Mutational analysis of a minibinder against a HEPN domain-containing protein

The target was a HEPN domain-containing protein from Pseudomonadota.

Target sequence: MAAAFLRNARTFHAMAWTESDRSGRRSAYPCAIAIELGLKAYLLHRGFSDDWNRTHLRHDLRKALRCARLAGLRDMPVGLAELAAVLGPLYASGDLRSGAVEPELTISLEAADRVISRFLDGVEIAIGMEGGAGP

Starting minibinder sequence: MSNEEKFKEFVEKKLEKLVESGSVTEEEIEEAKELADMLLEQLEGDGAGNFDFDVAAEIFSNFLEEIQ

In silico complex, binder last:
């Protein structure tokens, strides 16, 4: 299940870049989904159930990020916490999905893309997808 | 003793020491209790998974280190 969540996270991340008009109006929602799925992939790897993740995290990106960090996900890229803080409330309210509200990012879309890419690369390593090794 | 019982005892001991130390606020104590309840729910709900006492205790201990 963890591997499927990570694959889906990468799909939404790629979608954000492909569909954006570079102004960011369409890319924010898939970016929030990619972050959510990456964090949940790590938590599933550590033995949290999908039901637990839905019940206790839902769409709260900051809570998911903190939970993943407490569960041992290290070396998160600089800027991920800010993305989660900016996108999270709008994602949870549904405002990103509708496109009604434009997030006020402190970094460029290109920088956000790199932050998410590095984040997902880090999750892939942490769950051992390349080596198949786990604890 | 079950993973749930072990974890409850672990949390009780840790919270008692935390309160006695006086190093954290009442809000931080309540946050710790909420986290413990969430972790206990995972322990009770997943009898066959990788999530056991050791994982729950690790996460709880990491939280306590953060707030101190």
């Amino acid at each position: 299940m963890a591997a499927a969540f990570l694959r889906n996270a990468r799909t939404f991340h790629a979608m954000a870049w492909t569909e954006s008009d570079r102004s960011g109006r369409r890319s924010a929602y898939p970016c929030a989904i990619a972050i959510e799925l990456g964090l949940k992939a790590y938590l599933l790897h550590r033995g949290f159930s999908d039901d637990w993740n839905r019940t206790h995290l839902r769409h709260d990106l900051r809570k998911a990020l903190r939970c993943a960090r407490l569960a041992g996900l290290r070396d998160m890229p600089v800027g991920l916490a800010e993305l989660a803080a900016v996108l999270g409330p709008l994602y949870a309210s549904g405002d990103l999905r509708s496109g009604a509200v434009e997030p006020e990012l402190t970094i460029s879309l290109e920088a956000a893309d790199r932050v998410i890419s590095r984040f997902l690369d880090g999750v892939e390593i942490a769950i051992g997808m390349e080596g198949g090794a786990g604890p | 003793m079950s993973n749930e019982e072990k974890f409850k005892e672990f949390v009780e001991k840790k919270l008692e020491k935390l309160v006695e130390s006086g190093s954290v606020t009442e809000e931080e104590i309540e946050e710790a209790k909420e986290l413990a309840d969430m972790l206990l729910e995972q322990l009770e709900g997943d009898g066959a998974g990788n999530f056991d006492f050791d994982v729950a205790a690790e996460i709880f201990s990491n939280f306590l280190e953060e707030i101190q």

All structures and mutational effects were computed predictions, not experimental measurements.

The first mutant of the binder, E41→S/E66→Y, was predicted to be very harmful. In the starting design, E41 in helix 2 hydrogen-bonded to target H56, and E66 in helix 3 formed salt bridges with target R66 and R69. Serine shortened the first side chain and tyrosine removed the charge of the second. The mutant could not be placed reliably on the target, and neither mutation could be blamed alone.

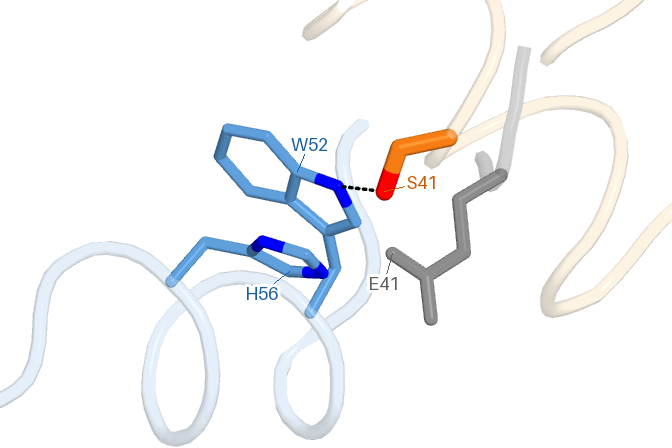
E41→S beside target W52 and H56, with the old side chain in gray, the new one in orange and target residues in blue. Here and below, any dashes link polar atoms that lie close in one sampled model; some don't hold up in repeat predictions, and the text doesn't count them.

With M38→N/E41→F/E66→L, the modelled interface deteriorated sharply. M38 in helix 2 had rested against target W52, H56 and K63, with a backbone hydrogen bond to W52. No dependable binding mode emerged, possibly because a polar asparagine suited this surface poorly, although the glutamates at 41 and 66 were also gone. The starting design remained the current lead.

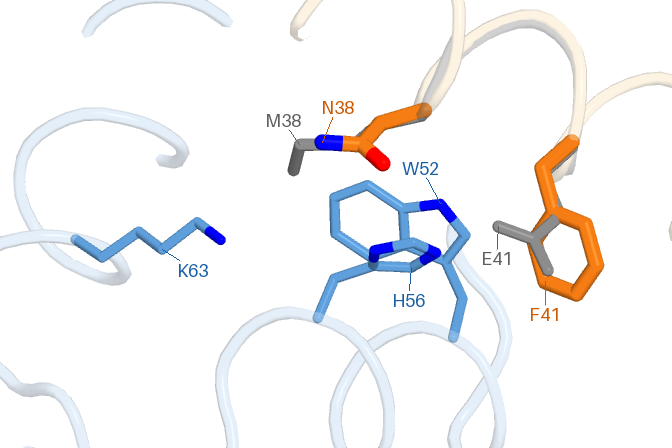
M38→N and E41→F overlaid on the earlier pose, with target W52, H56 and K63.

E12→D/N62→E/E66→Y improved the modelled interface and became the current lead. Position 12 in helix 1 had no persistent target contact before or after. In helix 3, N62 had touched target L70 and hydrogen-bonded to its backbone, whereas E62 formed a salt bridge with target R46. Y66 lay against target R74, replacing the ion pairs with target R66 and R69.

The binder also shifted: E31 met target L70, E34 paired with target R66, and M38 lost its hydrogen bond to target W52 and its contacts with H56 and K63. The new charge pairs may have compensated for the old, but no single mutation could be credited.

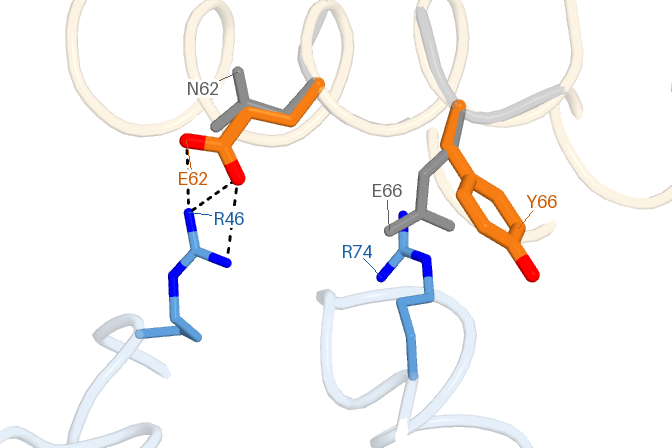
E66→Y and N62→E with target R46 and R74, the old binder overlaid on the new pose.

L39→K/Q42→N/Y66→M was predicted to be strongly harmful. In helix 2, K39 still touched target F48 and added a hydrogen bond to the backbone of R46. N42 kept the bonds to target S49 and reached W52 and the G47 backbone, while M66 stayed against target R74. The binder's loop residue F51 lost contact with target G47. These contacts did not explain so large a decline, though placing a charge beside an aromatic ring may have been costly.

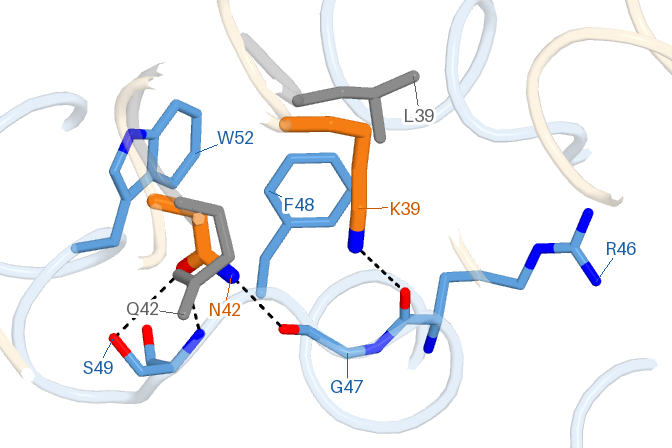
Q42→N and L39→K with target R46, G47, F48, S49 and W52.

The modelled interface deteriorated greatly with E41→D/Q42→Y. D41 hydrogen-bonded to target W52 instead of H56. Y42 lay against target F48 and W52 and bonded to the backbone of G47 and S49, but lacked glutamine's bond to the S49 side chain. The bulky ring may have fitted poorly along this target loop, although its effect was not separated from that of D41.

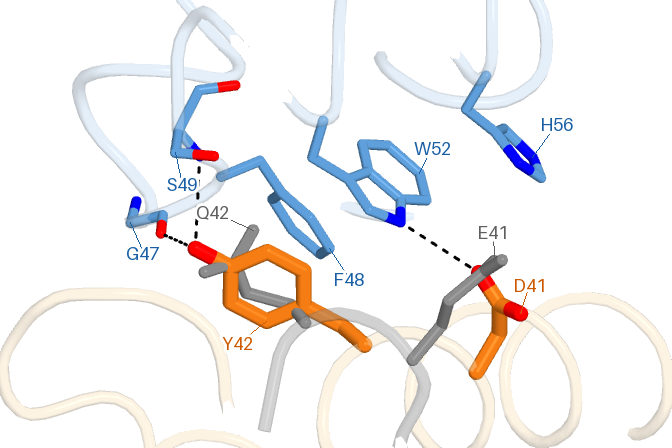
Q42→Y and E41→D with target G47, F48, S49, W52 and H56.

For E34→K/F51→L, the predicted effect was severely harmful. E34 in helix 2 had touched target L70 and formed a salt bridge with R66, and F51 had contacted target G47. The mutant had no well-defined position on the target. Repulsion between the lysine and target R66 was a plausible cause, with a possible contribution from the smaller loop residue.

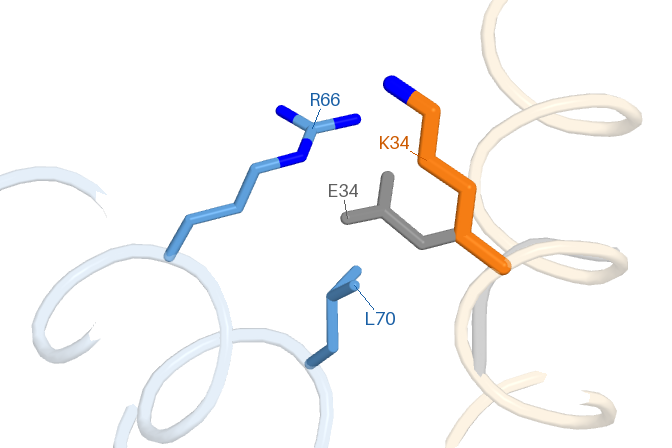
E34→K overlaid on the earlier pose, with target R66 and L70.

E41→S/Y66→V was predicted to be helpful, and both mutations were carried into the current lead. S41 hydrogen-bonded to target W52, giving up the glutamate's contact with H56. V66 preserved the contact with target R74, while I59 lost touch with target A71. The contacts offered no clear reason for the gain, since D41 had also bonded to target W52. E41→S had been part of the very harmful first mutant, suggesting that the accompanying residues or the pose mattered.

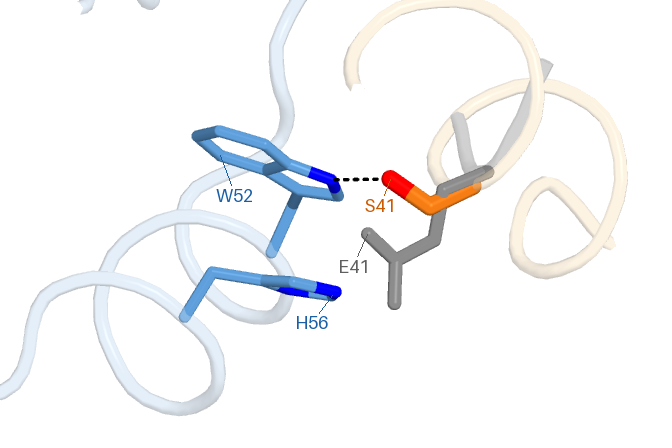
E41→S with target W52 and H56.

E34→L/I59→W/V66→D caused a large deterioration of the modelled interface. L34 touched target K63, C67 and L70 but could not pair with R66. In helix 3, W59 exchanged contact with target R46 for A71 and a hydrogen bond to the L70 backbone, and D66 made no lasting contact. The binder moved, separating E31 from target L70, L39 from target F48, and Q42 from the backbone of target S49. The new hydrophobic contacts apparently did not make up for these losses.

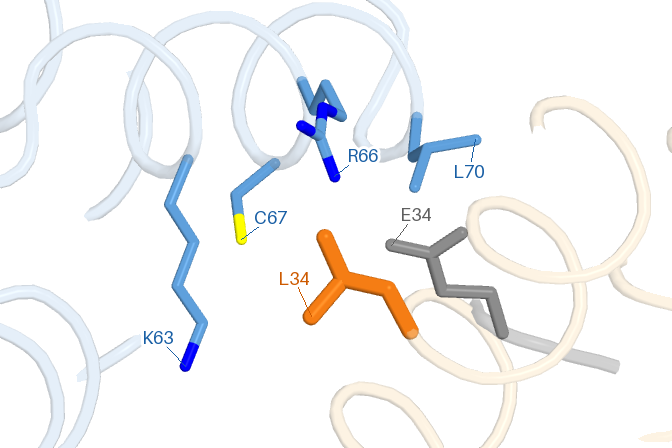
E34→L with target K63, R66, C67 and L70.

E31→D/L35→A/M38→L, all in helix 2, was predicted to be highly harmful. In the current lead, all three original residues touched target L70. E31 also formed a salt bridge with target R69, and M38 reached target F48, W52 and C67. No reliable complex was obtained, perhaps because the shorter side chains left this largely hydrophobic patch poorly covered.

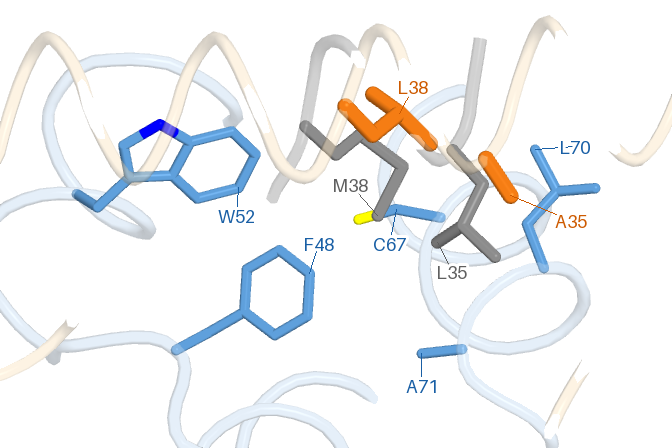
M38→L and L35→A with target F48, W52, C67, L70 and A71.

After E31→R/E62→K/F63→D, the modelled interface deteriorated severely. The mutations reversed the charges that had paired with target R69 and R46, and put a carboxylate where F63 in helix 3 had leaned on target L70. Each change was chemically at odds with its former partner, but the mutant's placement was too uncertain to tell which mattered most.

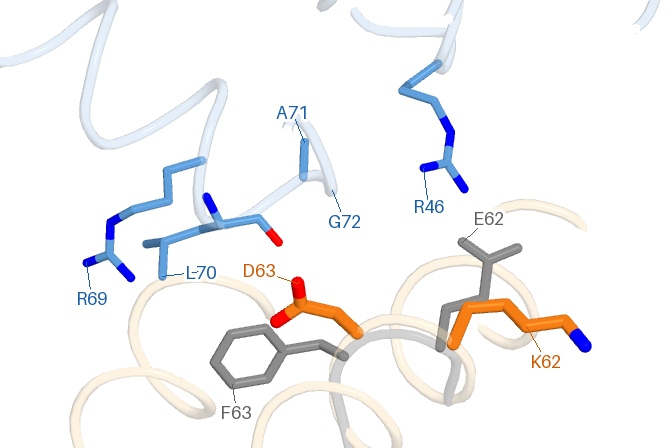
E62→K and F63→D overlaid on the earlier pose, with target R46, R69, L70, A71 and G72.

The mutant E31→Q/Q42→N/F63→Y was also predicted to be very harmful. It neutralized the partner of target R69, shortened the amide that had bonded to target S49, and added a hydroxyl to the ring beside target L70. Although each change was conservative, together they left no credible binding mode. Q42→N had now appeared in two harmful mutants, but never alone.

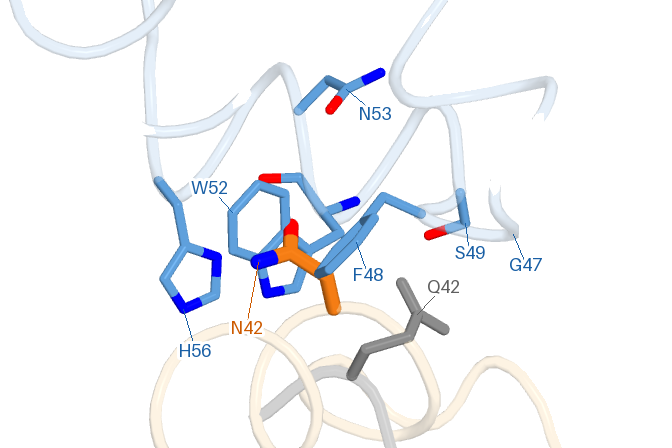
Q42→N overlaid on the earlier pose, with target G47, F48, S49, W52, N53 and H56.

M38→I/Q42→A/V66→Y was predicted to be harmless but offered no clear gain, so the current lead was kept. I38 retained target F48, W52 and C67 but not L70. A42 still touched target F48 and W52 without bonding to S49, and Y66 remained against target R74. Elsewhere, E31 paired with target R66, S41 bonded to target H56, and F51 took over from L39 at target F48. The hydrogen bonds of Q42 thus seemed dispensable here, perhaps because other contacts compensated.

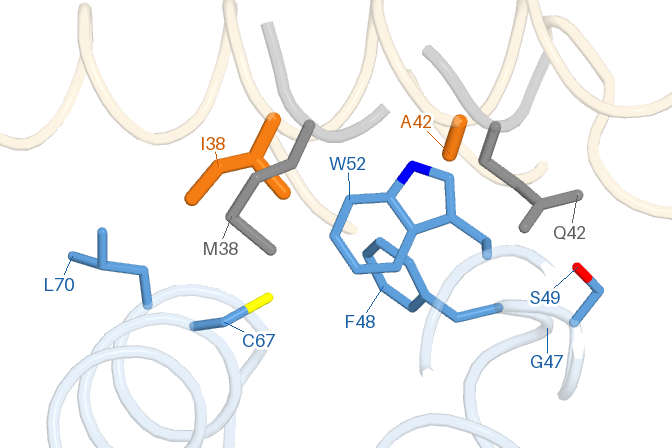
M38→I and Q42→A with target G47, F48, S49, W52, C67 and L70.

E34→R/E62→I made the modelled interface deteriorate sharply. The glutamates had linked helix 2 to target R66 and helix 3 to target R46. With a like charge facing the first arginine and a nonpolar group facing the second, the binder found no settled orientation, consistent with these salt bridges helping to position it.

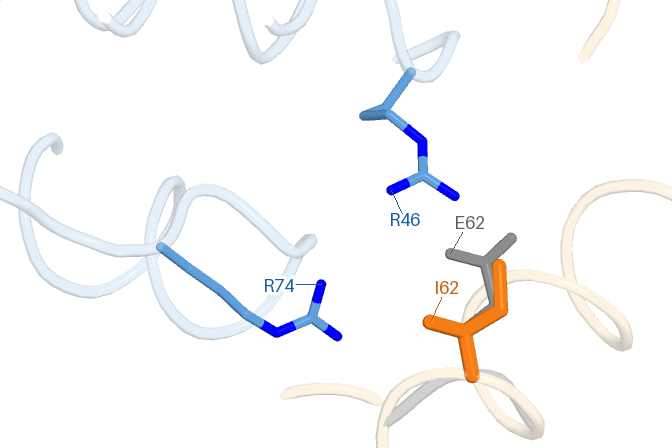
E62→I overlaid on the earlier pose, with target R46 and R74.

The prediction for E34→G/F63→D was strongly harmful. Both original residues had contacted target L70, and E34 had also paired with target R66. The complex could not be modelled with confidence. Glycine removed a side chain and may have loosened helix 2, while aspartate was probably a poor neighbour for the target leucine.

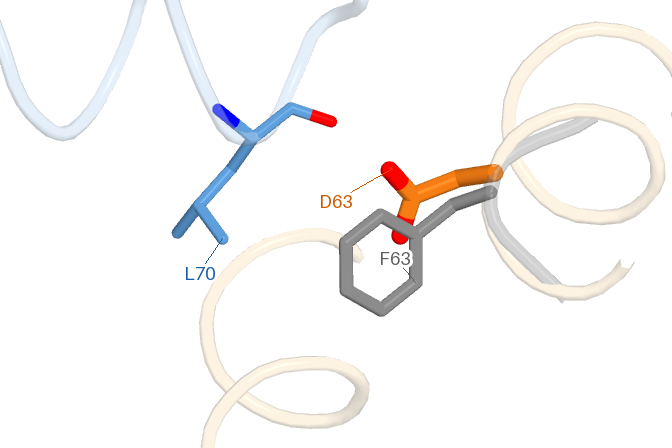
F63→D overlaid on the earlier pose, with target L70.

With E34→R/L35→V, the modelled interface deteriorated greatly. Arginine again replaced the acidic partner of target R66, and valine offered less reach than the leucine that had met target L70. Charge repulsion and looser packing were both possible causes, but the binder's placement was too doubtful to show new contacts.

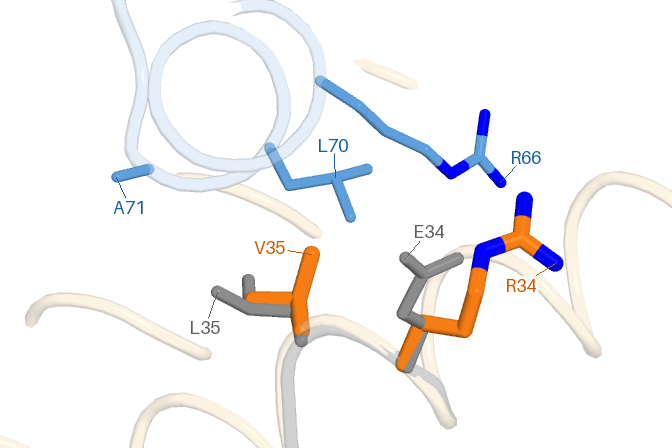
E34→R and L35→V overlaid on the earlier pose, with target R66, L70 and A71.

Q42→A/V66→E was predicted to be harmful, though less severely. A42 kept only the contact with target F48, losing W52 and the bonds to S49. E66 gained a salt bridge with target R74, E31 paired with target R66, and F51 reached target F48, but E31 and M38 both withdrew from target L70. Because A42 had been tolerated alongside I38 and Y66, its effect may have depended on those partners, or E66 may have been unfavorable despite its ion pair.

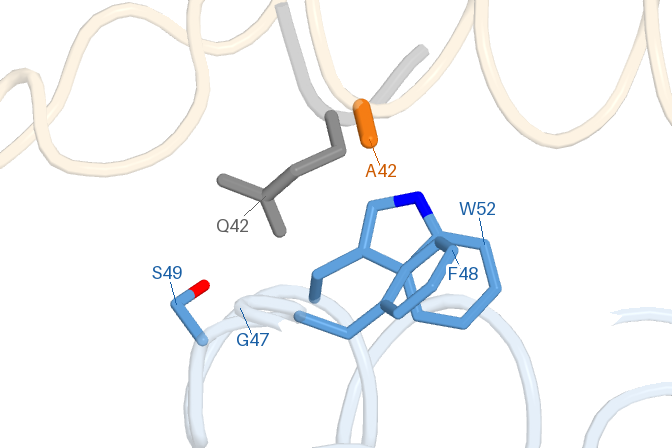
Q42→A with target G47, F48, S49 and W52.

E34→G/L35→I led to a steep deterioration of the modelled interface. Both positions had lain against target L70, and glycine again removed the salt bridge to target R66. No trustworthy pose was found. Glycine and the β-branched isoleucine favor helices less than the residues they replaced, so helix 2 may also have suffered.

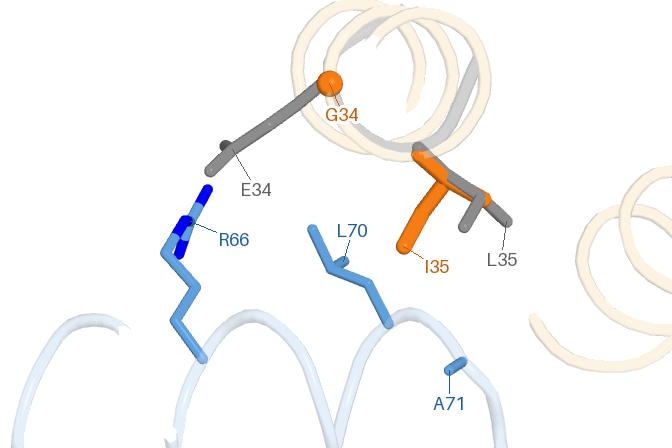
E34→G and L35→I overlaid on the earlier pose, with target R66, L70 and A71.

L35→R/L39→V was predicted to be highly harmful. L35 had contacted target L70, and L39 target F48. The mutant did not dock convincingly, plausibly because a charged arginine and a shorter valine were poor matches for these hydrophobic partners.

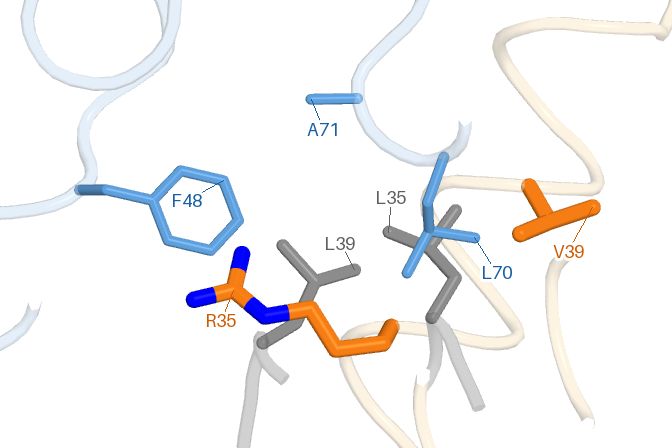
L35→R and L39→V with target F48, L70 and A71.

The best design overall was therefore E12→D/E41→S/N62→E/E66→V relative to the start. Its modelled interface was greatly improved over the starting one and was predicted with confidence.

Final minibinder sequence: MSNEEKFKEFVDKKLEKLVESGSVTEEEIEEAKELADMLLSQLEGDGAGNFDFDVAAEIFSEFLEVIQ

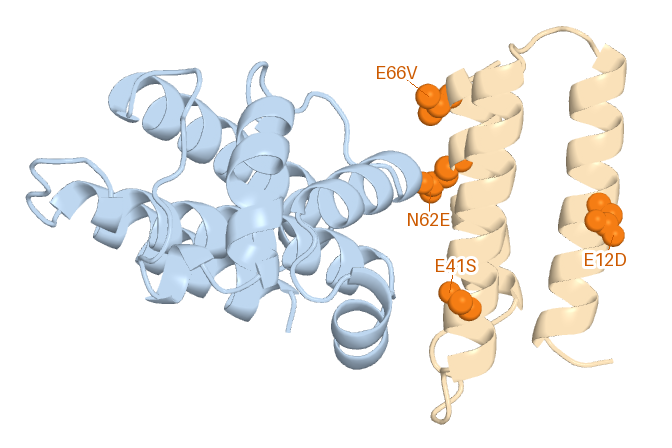
The whole final complex, with the target in pale blue, the binder in pale orange and side chains that differ from the start as orange spheres.

The predictions favored a binder that covered the target's hydrophobic patch of F48, W52, C67 and L70 with nonpolar side chains, supplied by L35, M38 and L39 in helix 2 and F63 in helix 3. Around it they favored glutamates facing arginines: binder E31, E34 and E62 paired with target R69, R66 and R46, respectively. A small polar S41 bonded to target W52, and Q42 combined contact with the aromatic rings and hydrogen bonds to target S49. Binder F51 and I59 added contacts with target G47 and R46. At binder position 66, an uncharged valine or tyrosine suited target R74, and I38 with A42 was tolerated alongside the tyrosine.

The predictions disfavored mutants that removed or reversed the charges at binder positions 31, 34 and 62, placed charged residues at 35, 39 or 63, shortened the leucines of helix 2, or introduced glycine at 34. Asparagine or tyrosine at 42 and a return to an acid at 66 also occurred only in harmful mutants. Because every mutant carried several mutations, these preferences remained inferences from combinations.